The target is a HIRAN domain-containing protein.

Target sequence: MGILSILFPNIFSSTKDNLDIKTEFKETIIFHDSFLLMGTNYHKKEAYRVADFLSGGEHYFGKDNKYLKSYILRTYKTVYKYNKLKTVDVILQREPLNKHDKNAIKVLVNNTFVGYIPAEIARKIAFMIQNKKYRYDAILTGRGGPYKTVDLDTEKIVEQDKELSYYLELTVWKIAQ

Starting minibinder sequence: MYTEEDIKLILSFPGYPPYLRRLPPEAQAIIDSSEEVNRLYAAYQKAYQANDPESHEISEELEKKYKKELFKVLGLPED

Predicted structure:
């Protein structure tokens, strides 16, 4: 239940116990930004494991080269190995013992590291993460990775690689006192 | 209490139900009653779940249309 009206009021409240409940609770957006995650390139195994998880293990949409060649020649488009790289099931985890940045925030999908929040952003929001006064929602989107196209002269499938990157759109709410 | 700016921010990622649940009741009611928003969201979900590249591209276009329609029914500018 994300609707603020469910928090108040209760007409059956007792006098003493309900003084704290009568305090108005509301959520205020205090941060919103979209950004590229840092460090993903130094953790390629994890990045690809997450891509495989999000795509459901269906490389190239589960299609063989015969299908892909026909599609690419008809549409002049490329097909990535990993698709449907979008999730809201994102965990932010502080890393206070990080020797390079005490404000470091790890981003995890399916219990797997995919990158760090950029240091400038982490500096602003680290105190809000793993803090009961705040709540966050995140959307992670992946782009890139191995892809297939067709050489128009030979009409053969060509495999190429593009660096796999993850982007995060993050919103943080302050929960009412 | 949510401002117009708060609603625009929440709707910047309208593709998932959890974000829609954070809207004020009056905004949520407008969205829930919009036949076109509901049609576009259902079409988006169906195309997104399909396992082929054409459906994937369709899902991307439907998400754009869905977001545009959300802003329209709430009387918000797109930018």
């Amino acid at each position: 239940m994300g609707i603020l009206s469910i928090l108040f009021p209760n007409i059956f409240s007792s006098t003493k116990d309900n003084l704290d409940i009568k305090t108005e609770f509301k959520e205020t957006i205090i941060f919103h930004d979209s950004f590229l995650l840092m460090g993903t390139n130094y953790h390629k195994k994890e990045a690809y494991r997450v891509a495989d998880f999000l795509s459901g293990g269906e490389h190239y949409f589960g299609k063989d080269n015969k299908y892909l060649k026909s599609y690419i020649l008809r549409t002049y488009k490329t097909v990535y190995k990993y698709n449907k790289l979008k999730t809201v099931d994102v965990i932010l985890q502080r890393e206070p013992l990080n020797k390079h940045d005490k404000n470091a925030i790890k981003v995890l999908v399916n219990n797997t590291f995919v990158g760090y929040i950029p240091a400038e952003i982490a500096r602003k929001i680290a105190f809000m993460i793993q803090n009961k006064k705040y709540r966050y929602d995140a959307i992670l989107t992946g782009r890139g990775g191995p892809y297939k196209t067709v050489d128009l002269d030979t009409e053969k499938i060509v495999e190429q690689d593009k660096e796999l990157s993850y982007y995060l759109e993050l919103t943080v709410w302050k929960i009412a006192q | 209490m949510y401002t117009e700016e708060d609603i625009k921010l929440i709707l910047s990622f309208p593709g998932y139900p959890p974000y829609l649940r954070r809207l004020p009741p009056e905004a949520q009611a407008i969205i829930d009653s919009s036949e076109e928003v509901n049609r576009l969201y259902a079409a988006y979900q169906k195309a997104y779940q399909a396992n082929d590249p054409e459906s994937h591209e369709i899902s991307e276009e439907l998400e754009k249309k869905y977001k545009k329609e959300l802003f329209k029914v709430l009387g918000l500018p797109e930018d």

All structures and binding effects here are computed predictions, not experimental measurements.

Q: Binder Tyr16 sits in a loop, against target Lys86 and Val88. Does Y16I weaken or strengthen predicted binding?

A: Neither; it holds steady, so the starting sequence remains the working design. Ile16 keeps Val88 and trades Lys86 for target Ile139, while the binder shifts and its Asn51 gains a hydrogen bond to target Lys84. An aliphatic side chain seems to serve as well as the ring.

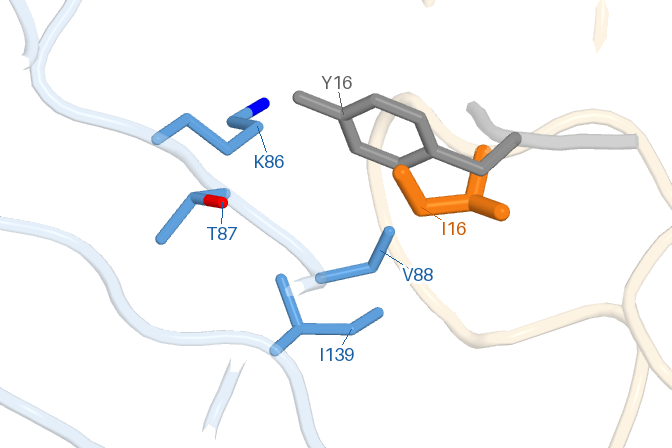
Y16I near target Lys86, Val88 and Ile139, with the old side chain gray, the new one orange and target residues blue. In every panel, a dashed line is a polar contact in that particular model; the text counts only contacts that most of the models share.

Q: Binder Tyr19, in helix 2, touches target Asp137 and Ile139 and hydrogen-bonds to the Ala138 backbone. The binder's loop residue Asn51 hydrogen-bonds to target Glu58 and the Phe61 backbone. Would the Y19A/N51D mutant be expected to bind more weakly than the working design, or more strongly?

A: Probably neither, and the pair is dropped. Ala19 makes no lasting contact, and Asp51 lies near the like-charged Glu58 but forms a salt bridge with target Lys84. In the shifted pose, binder Phe13 also reaches target Asp137, Ala138 and Thr171, so gains may offset losses.

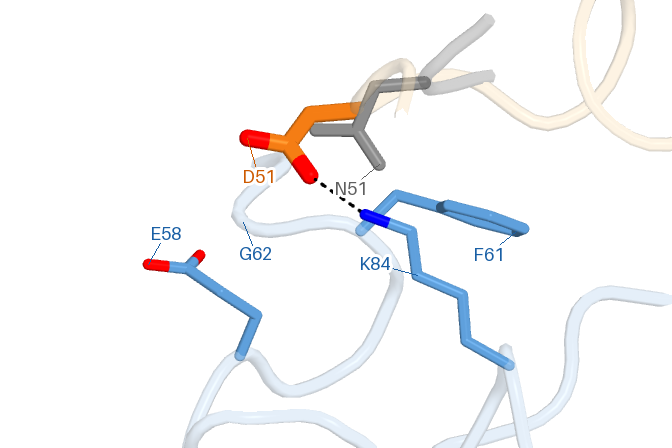
N51D with target Glu58, Phe61 and Lys84.

Q: The binder's loop residue Phe13 rests on target Ile139 and Glu169, while its Asn51 bonds to target Glu58 and Phe61. Is predicted binding worse after F13R/N51I?

A: Yes, far worse, and the working design stands. The mutant cannot be placed reliably on the target, so its contacts are unknown. Putting a charge beside Ile139 or removing the asparagine's hydrogen bonds could each be costly, but the two effects cannot be separated.

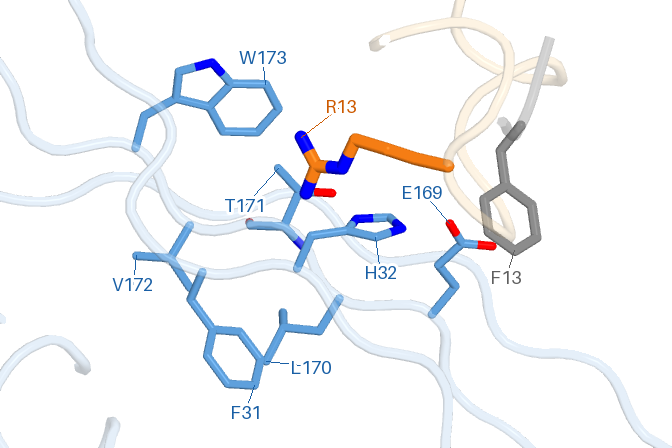
F13R, overlaid on the earlier design's pose, with target His32, Glu169, Thr171 and Trp173.

Q: F13V alone puts a small branched side chain in place of the ring touching target Ile139 and Glu169. Does it disrupt the modelled association?

A: No, association is essentially unaffected, and Phe13 stays. Val13 only grazes Ile139, but the binder moves so that its Pro14 meets that residue and its Met1 meets target Phe12. These contacts may compensate for the missing ring.

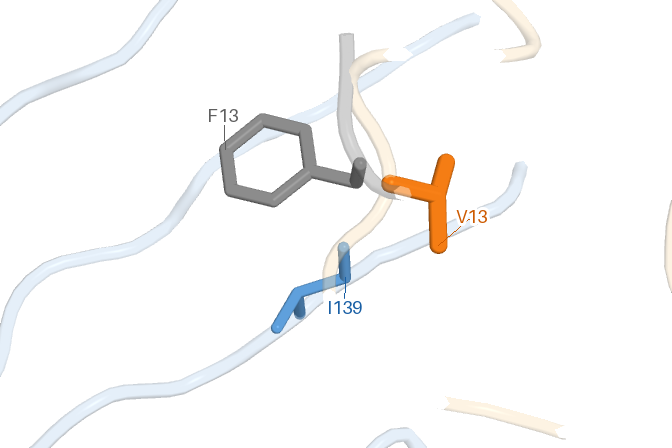
F13V beside target Ile139, with the old binder overlaid on the new pose.

Q: Binder Arg22, in helix 2, forms a salt bridge with target Asp137 and lies against Trp173 and the like-charged Arg135. Binder Asn51 bonds to target Glu58 and Phe61. Does R22L/N51Q weaken or strengthen predicted binding?

A: It weakens it, and the mutant is discarded. Leu22 retains only Trp173, and Gln51 makes just a backbone hydrogen bond to target Lys63. Binder Asp6 and Glu54 also slip off target Ile29 and Tyr71, respectively. Losing the Asn51 bonds without the salt bridge that Asp51 offered may be the cause, though neither replacement is tested alone.

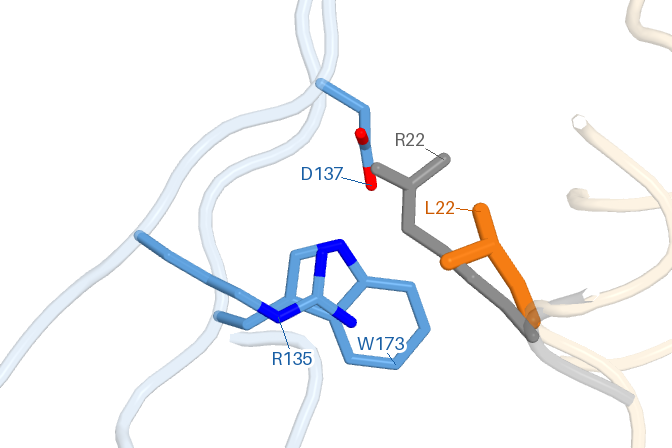
R22L with target Arg135, Asp137 and Trp173, the old binder overlaid on the new pose.

Q: Binder Gln49, in helix 4, hydrogen-bonds through its backbone to target Lys84. Would the Q49Y mutant be predicted to bind more weakly or more strongly?

A: Roughly equally, so Gln49 remains. Tyr49 merely brushes Lys84, and binder Tyr16 leaves target Lys86 and Val88 as the pose changes. The contacts do not explain why these losses cost so little.

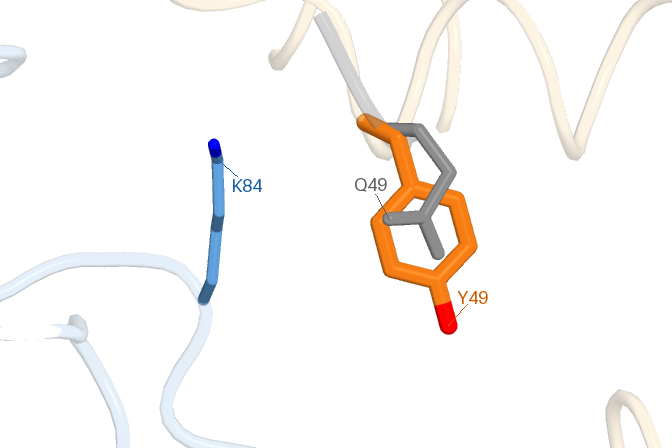
Q49Y beside target Lys84, with the old binder overlaid on the new pose.

Q: Binder Arg22 pairs with target Asp137, whereas binder Pro25, in helix 3, has no stable contact. Is the R22I/P25Y mutant predicted to be a worse binder than the working design?

A: No, it comes out about the same and is not kept. Ile22 touches only target Trp173, and Tyr25 finds no partner. The binder resettles with its Phe13 on target Thr171 and its Pro14 on target Ile139. The salt bridge appears dispensable.

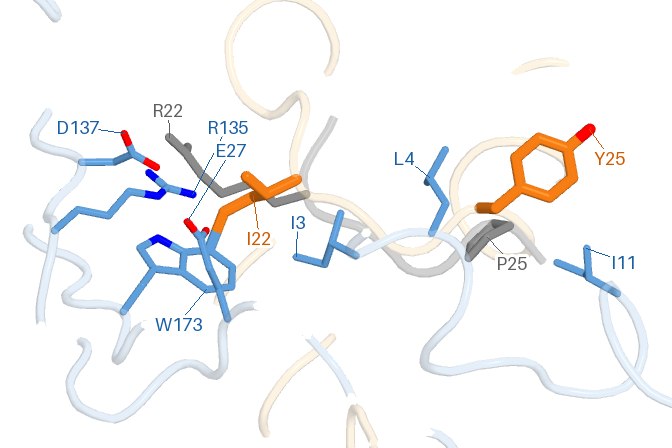
R22I/P25Y with target Glu27, Arg135, Asp137 and Trp173, the old binder overlaid on the new pose.

Q: R22V shortens the side chain that reaches target Arg135, Asp137 and Trp173, and removes its charge. Does it disrupt the computed association?

A: No, association is about unchanged, and Arg22 stays. In a shifted pose, Val22 leaves those partners and only skims target Thr15. Relief from repulsion by Arg135 may balance the lost attraction to Asp137.

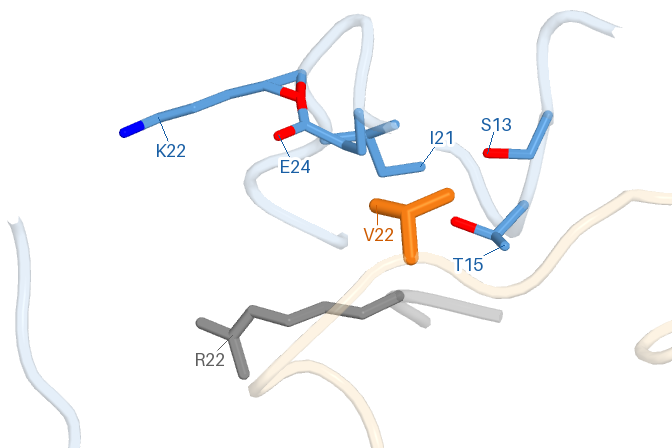
R22V with target Ser13, Thr15 and Ile21, the old binder overlaid on the new pose.

Q: Binder Pro53, in helix 5, nestles against target Phe61, Tyr67 and Tyr71. Does P53N weaken or strengthen predicted binding?

A: It weakens it, so proline is retained. Asn53 keeps Phe61 and Tyr71 but exchanges Tyr67 for target Val79, and binder Tyr16 loses target Lys86. A rigid, nonpolar ring probably suits this aromatic patch better than an amide, which must shed water to enter it.

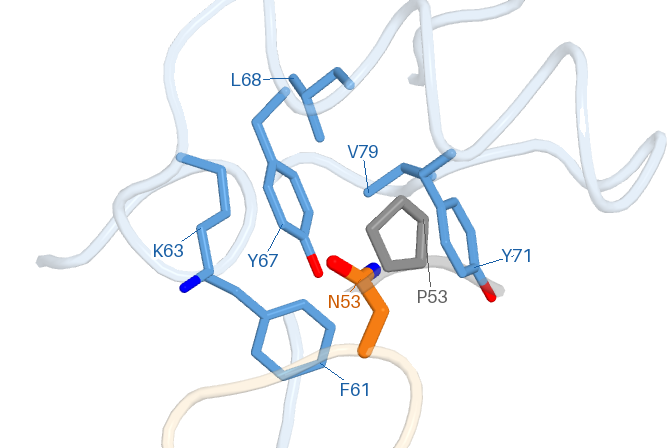
P53N among target Phe61, Tyr67, Tyr71 and Val79.

Q: F13M swaps the ring on target Ile139 and Glu169 for a flexible, nonpolar chain. Would this mutant's predicted binding be weaker or stronger?

A: Probably neither, and the working design is unchanged. Met13 contacts target Ile139 and Thr171. As the binder shifts, its Pro14 also meets Ile139 and its Asn51 hydrogen-bonds to target Lys84, which together may make up for the ring.

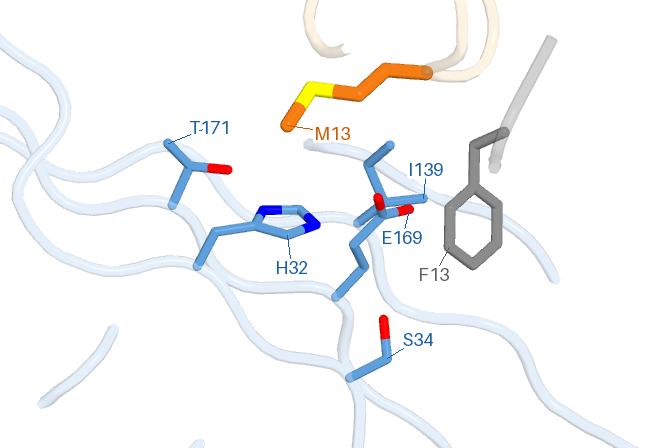
F13M with target Ile139, Glu169 and Thr171.

Q: Binder Leu9, in helix 1, lies against target Ile29 and His32, and the backbone of binder loop residue Ala50 bonds to target Lys84. Is modelled binding worse after L9N/A50L?

A: No, it is much the same, and neither replacement is adopted. Asn9 hardly reaches His32, suggesting that leucine's packing is not essential. Leu50 preserves the Lys84 bond, presumably because the backbone supplies it.

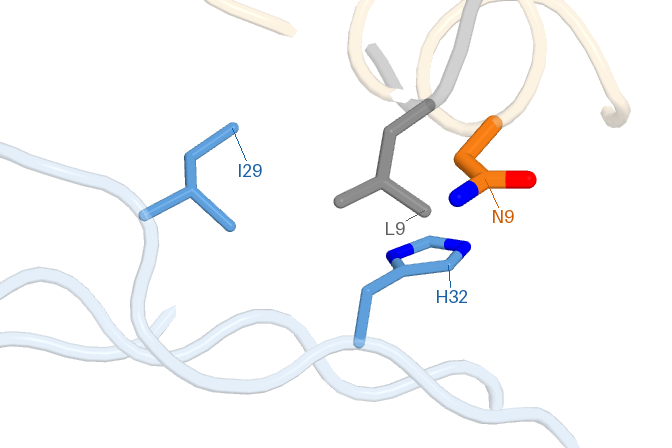
L9N beside target Ile29 and His32.

Q: In the binder's loops, Met1 lightly touches target Lys26 and Leu23 has no regular partner. Does M1R/L23F disrupt the predicted association?

A: No, association holds level, and the pair is set aside. The pose changes, but neither Arg1 nor Phe23 engages the target steadily, so both positions likely lie outside the main interface.

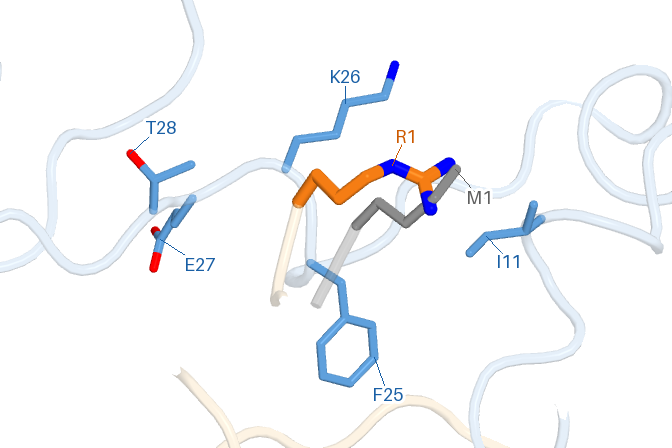
M1R with target Phe25, Lys26 and Glu27, the old binder overlaid on the new pose.

Q: R22I now comes alone, replacing the arginine beside target Arg135, Asp137 and Trp173. Does it weaken or strengthen computed binding?

A: Neither, so Arg22 again remains. Ile22 keeps Trp173, while binder Leu9 loses target Ile29 and binder Phe13 moves from target Ile139 to Ser34. As with valine, removing an attraction and a repulsion together may leave little net change.

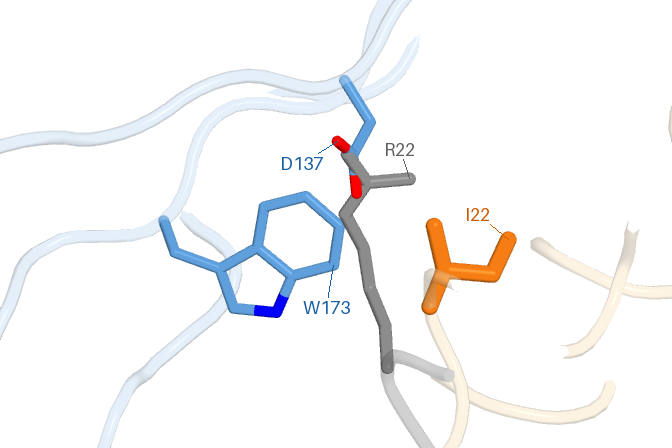
R22I with target Asp137 and Trp173, the old binder overlaid on the new pose.

Q: Binder Leu9 contacts target Ile29 and His32, and binder Phe13 contacts target Ile139 and Glu169. Would the L9V/F13Y mutant be expected to bind more weakly or more strongly?

A: More strongly, most likely, and it becomes the working design. Val9 and Tyr13 retain those partners in a shifted pose, so the contacts offer no clear explanation. A smaller residue at 9 might ease the fit, or the added hydroxyl might suit the partly polar surface, but neither replacement can be credited alone.

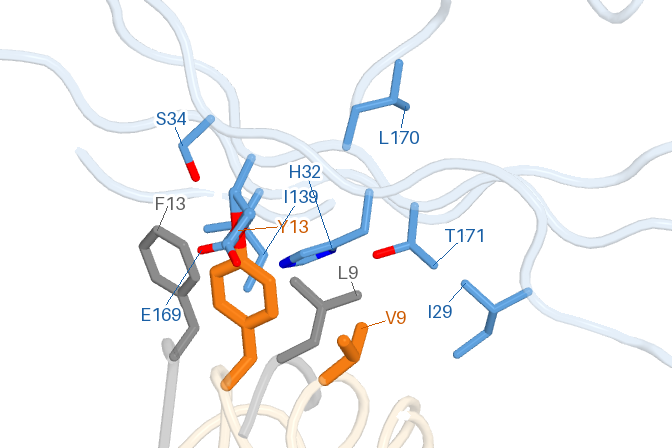
L9V/F13Y with target Ile29, His32, Ile139 and Glu169.

Q: Binder Asp6, in helix 1, rests against target Ile29. Is the D6E mutant predicted to bind worse than the working design?

A: No, it is predicted to bind better, and D6E is carried forward. Glu6 still touches Ile29, now hydrogen-bonds to its backbone, and reaches target Trp173. Binder Tyr19 also picks up target Val88. Since the charge is unchanged, the reach of the extra methylene probably explains the gain.

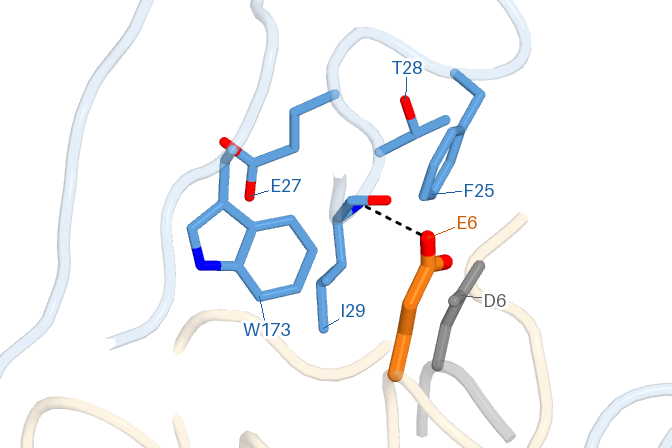
D6E with target Glu27, Ile29 and Trp173.

Q: Binder Tyr19 now leans on target Val88, while binder Lys67, in helix 5, has no persistent contact. Does Y19F/K67R disrupt the modelled association?

A: No, it promotes association, and both replacements join the working design. Phe19 spans target Val88, Asp137 and Ile139, while Arg67 stays unengaged. Binder Tyr13 trades target Asp137 for Lys86, which loses its salt bridge to binder Glu63. Removing the hydroxyl may let the ring settle between nonpolar neighbours, although a contribution from Arg67 cannot be excluded.

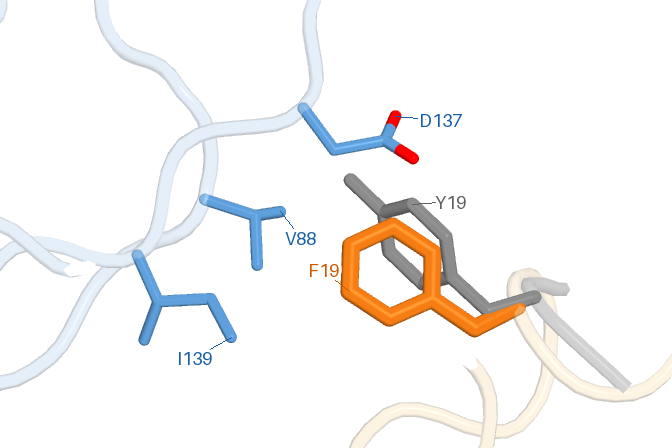
Y19F with target Val88, Asp137 and Ile139, the old binder overlaid on the new pose.

Q: Binder Pro18, in helix 2, makes no sustained contact with the target. Does P18E weaken or strengthen predicted binding?

A: Neither; it stays level, and Pro18 is kept. Glu18 only brushes target Phe8 and Val88. Binder Tyr16 and Glu63 regain target Lys86, and binder Tyr13 exchanges Val88 for target Glu169. Position 18 seems too peripheral to matter much.

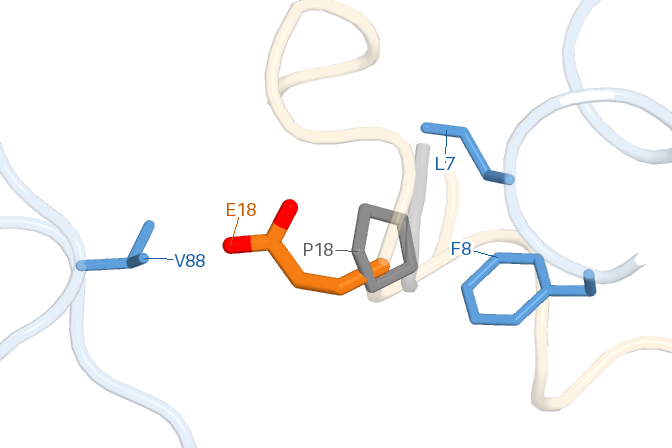
P18E near target Leu7, Phe8 and Val88.

The best design carries D6E/L9V/F13Y/Y19F/K67R and is predicted to bind far better than the starting minibinder.

Final sequence: MYTEEEIKVILSYPGYPPFLRRLPPEAQAIIDSSEEVNRLYAAYQKAYQANDPESHEISEELEKKYRKELFKVLGLPED

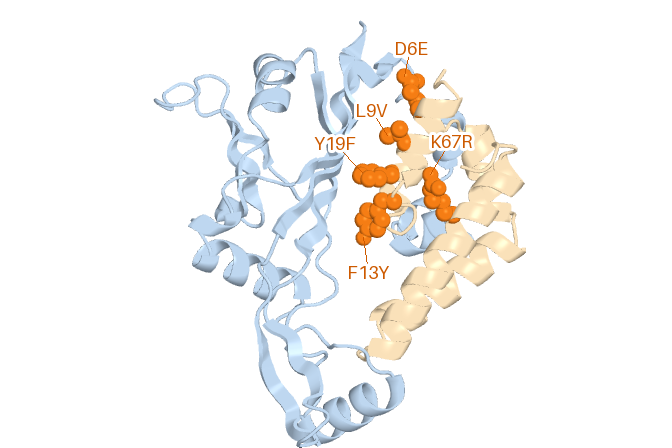
The whole final complex, with the target pale blue, the binder pale orange and side chains that differ from the start as orange spheres.

The predictions favor a binder that covers two regions of this target. Along the target's strands, they favor glutamate at binder position 6, long enough to bond to the Ile29 backbone and touch Trp173, which binder Tyr2 and Ile10 also contact. Valine at 9 fits against target Ile29 and His32, and tyrosine at 13 and phenylalanine at 19 cover target Val88 and Ile139, though each of these three was favored only as part of a pair.

In the second region, they favor a compact, nonpolar proline at binder position 53 against target Phe61, Tyr67 and Tyr71, and an asparagine at 51 that hydrogen-bonds to target Glu58 and the Phe61 backbone. Binder Glu54 and Glu57 add salt bridges to target Arg74 and Lys77, but neither was varied. Binder position 22 tolerates isoleucine or valine, and the replacements tried at 1, 16, 18, 23, 25, 49 and 50 bring no clear predicted gain.

The predictions argue against putting a polar amide at 53 into the aromatic patch. They also disfavor R22L/N51Q and especially F13R/N51I, both of which give up Asn51 while also altering a contact with the target's strands.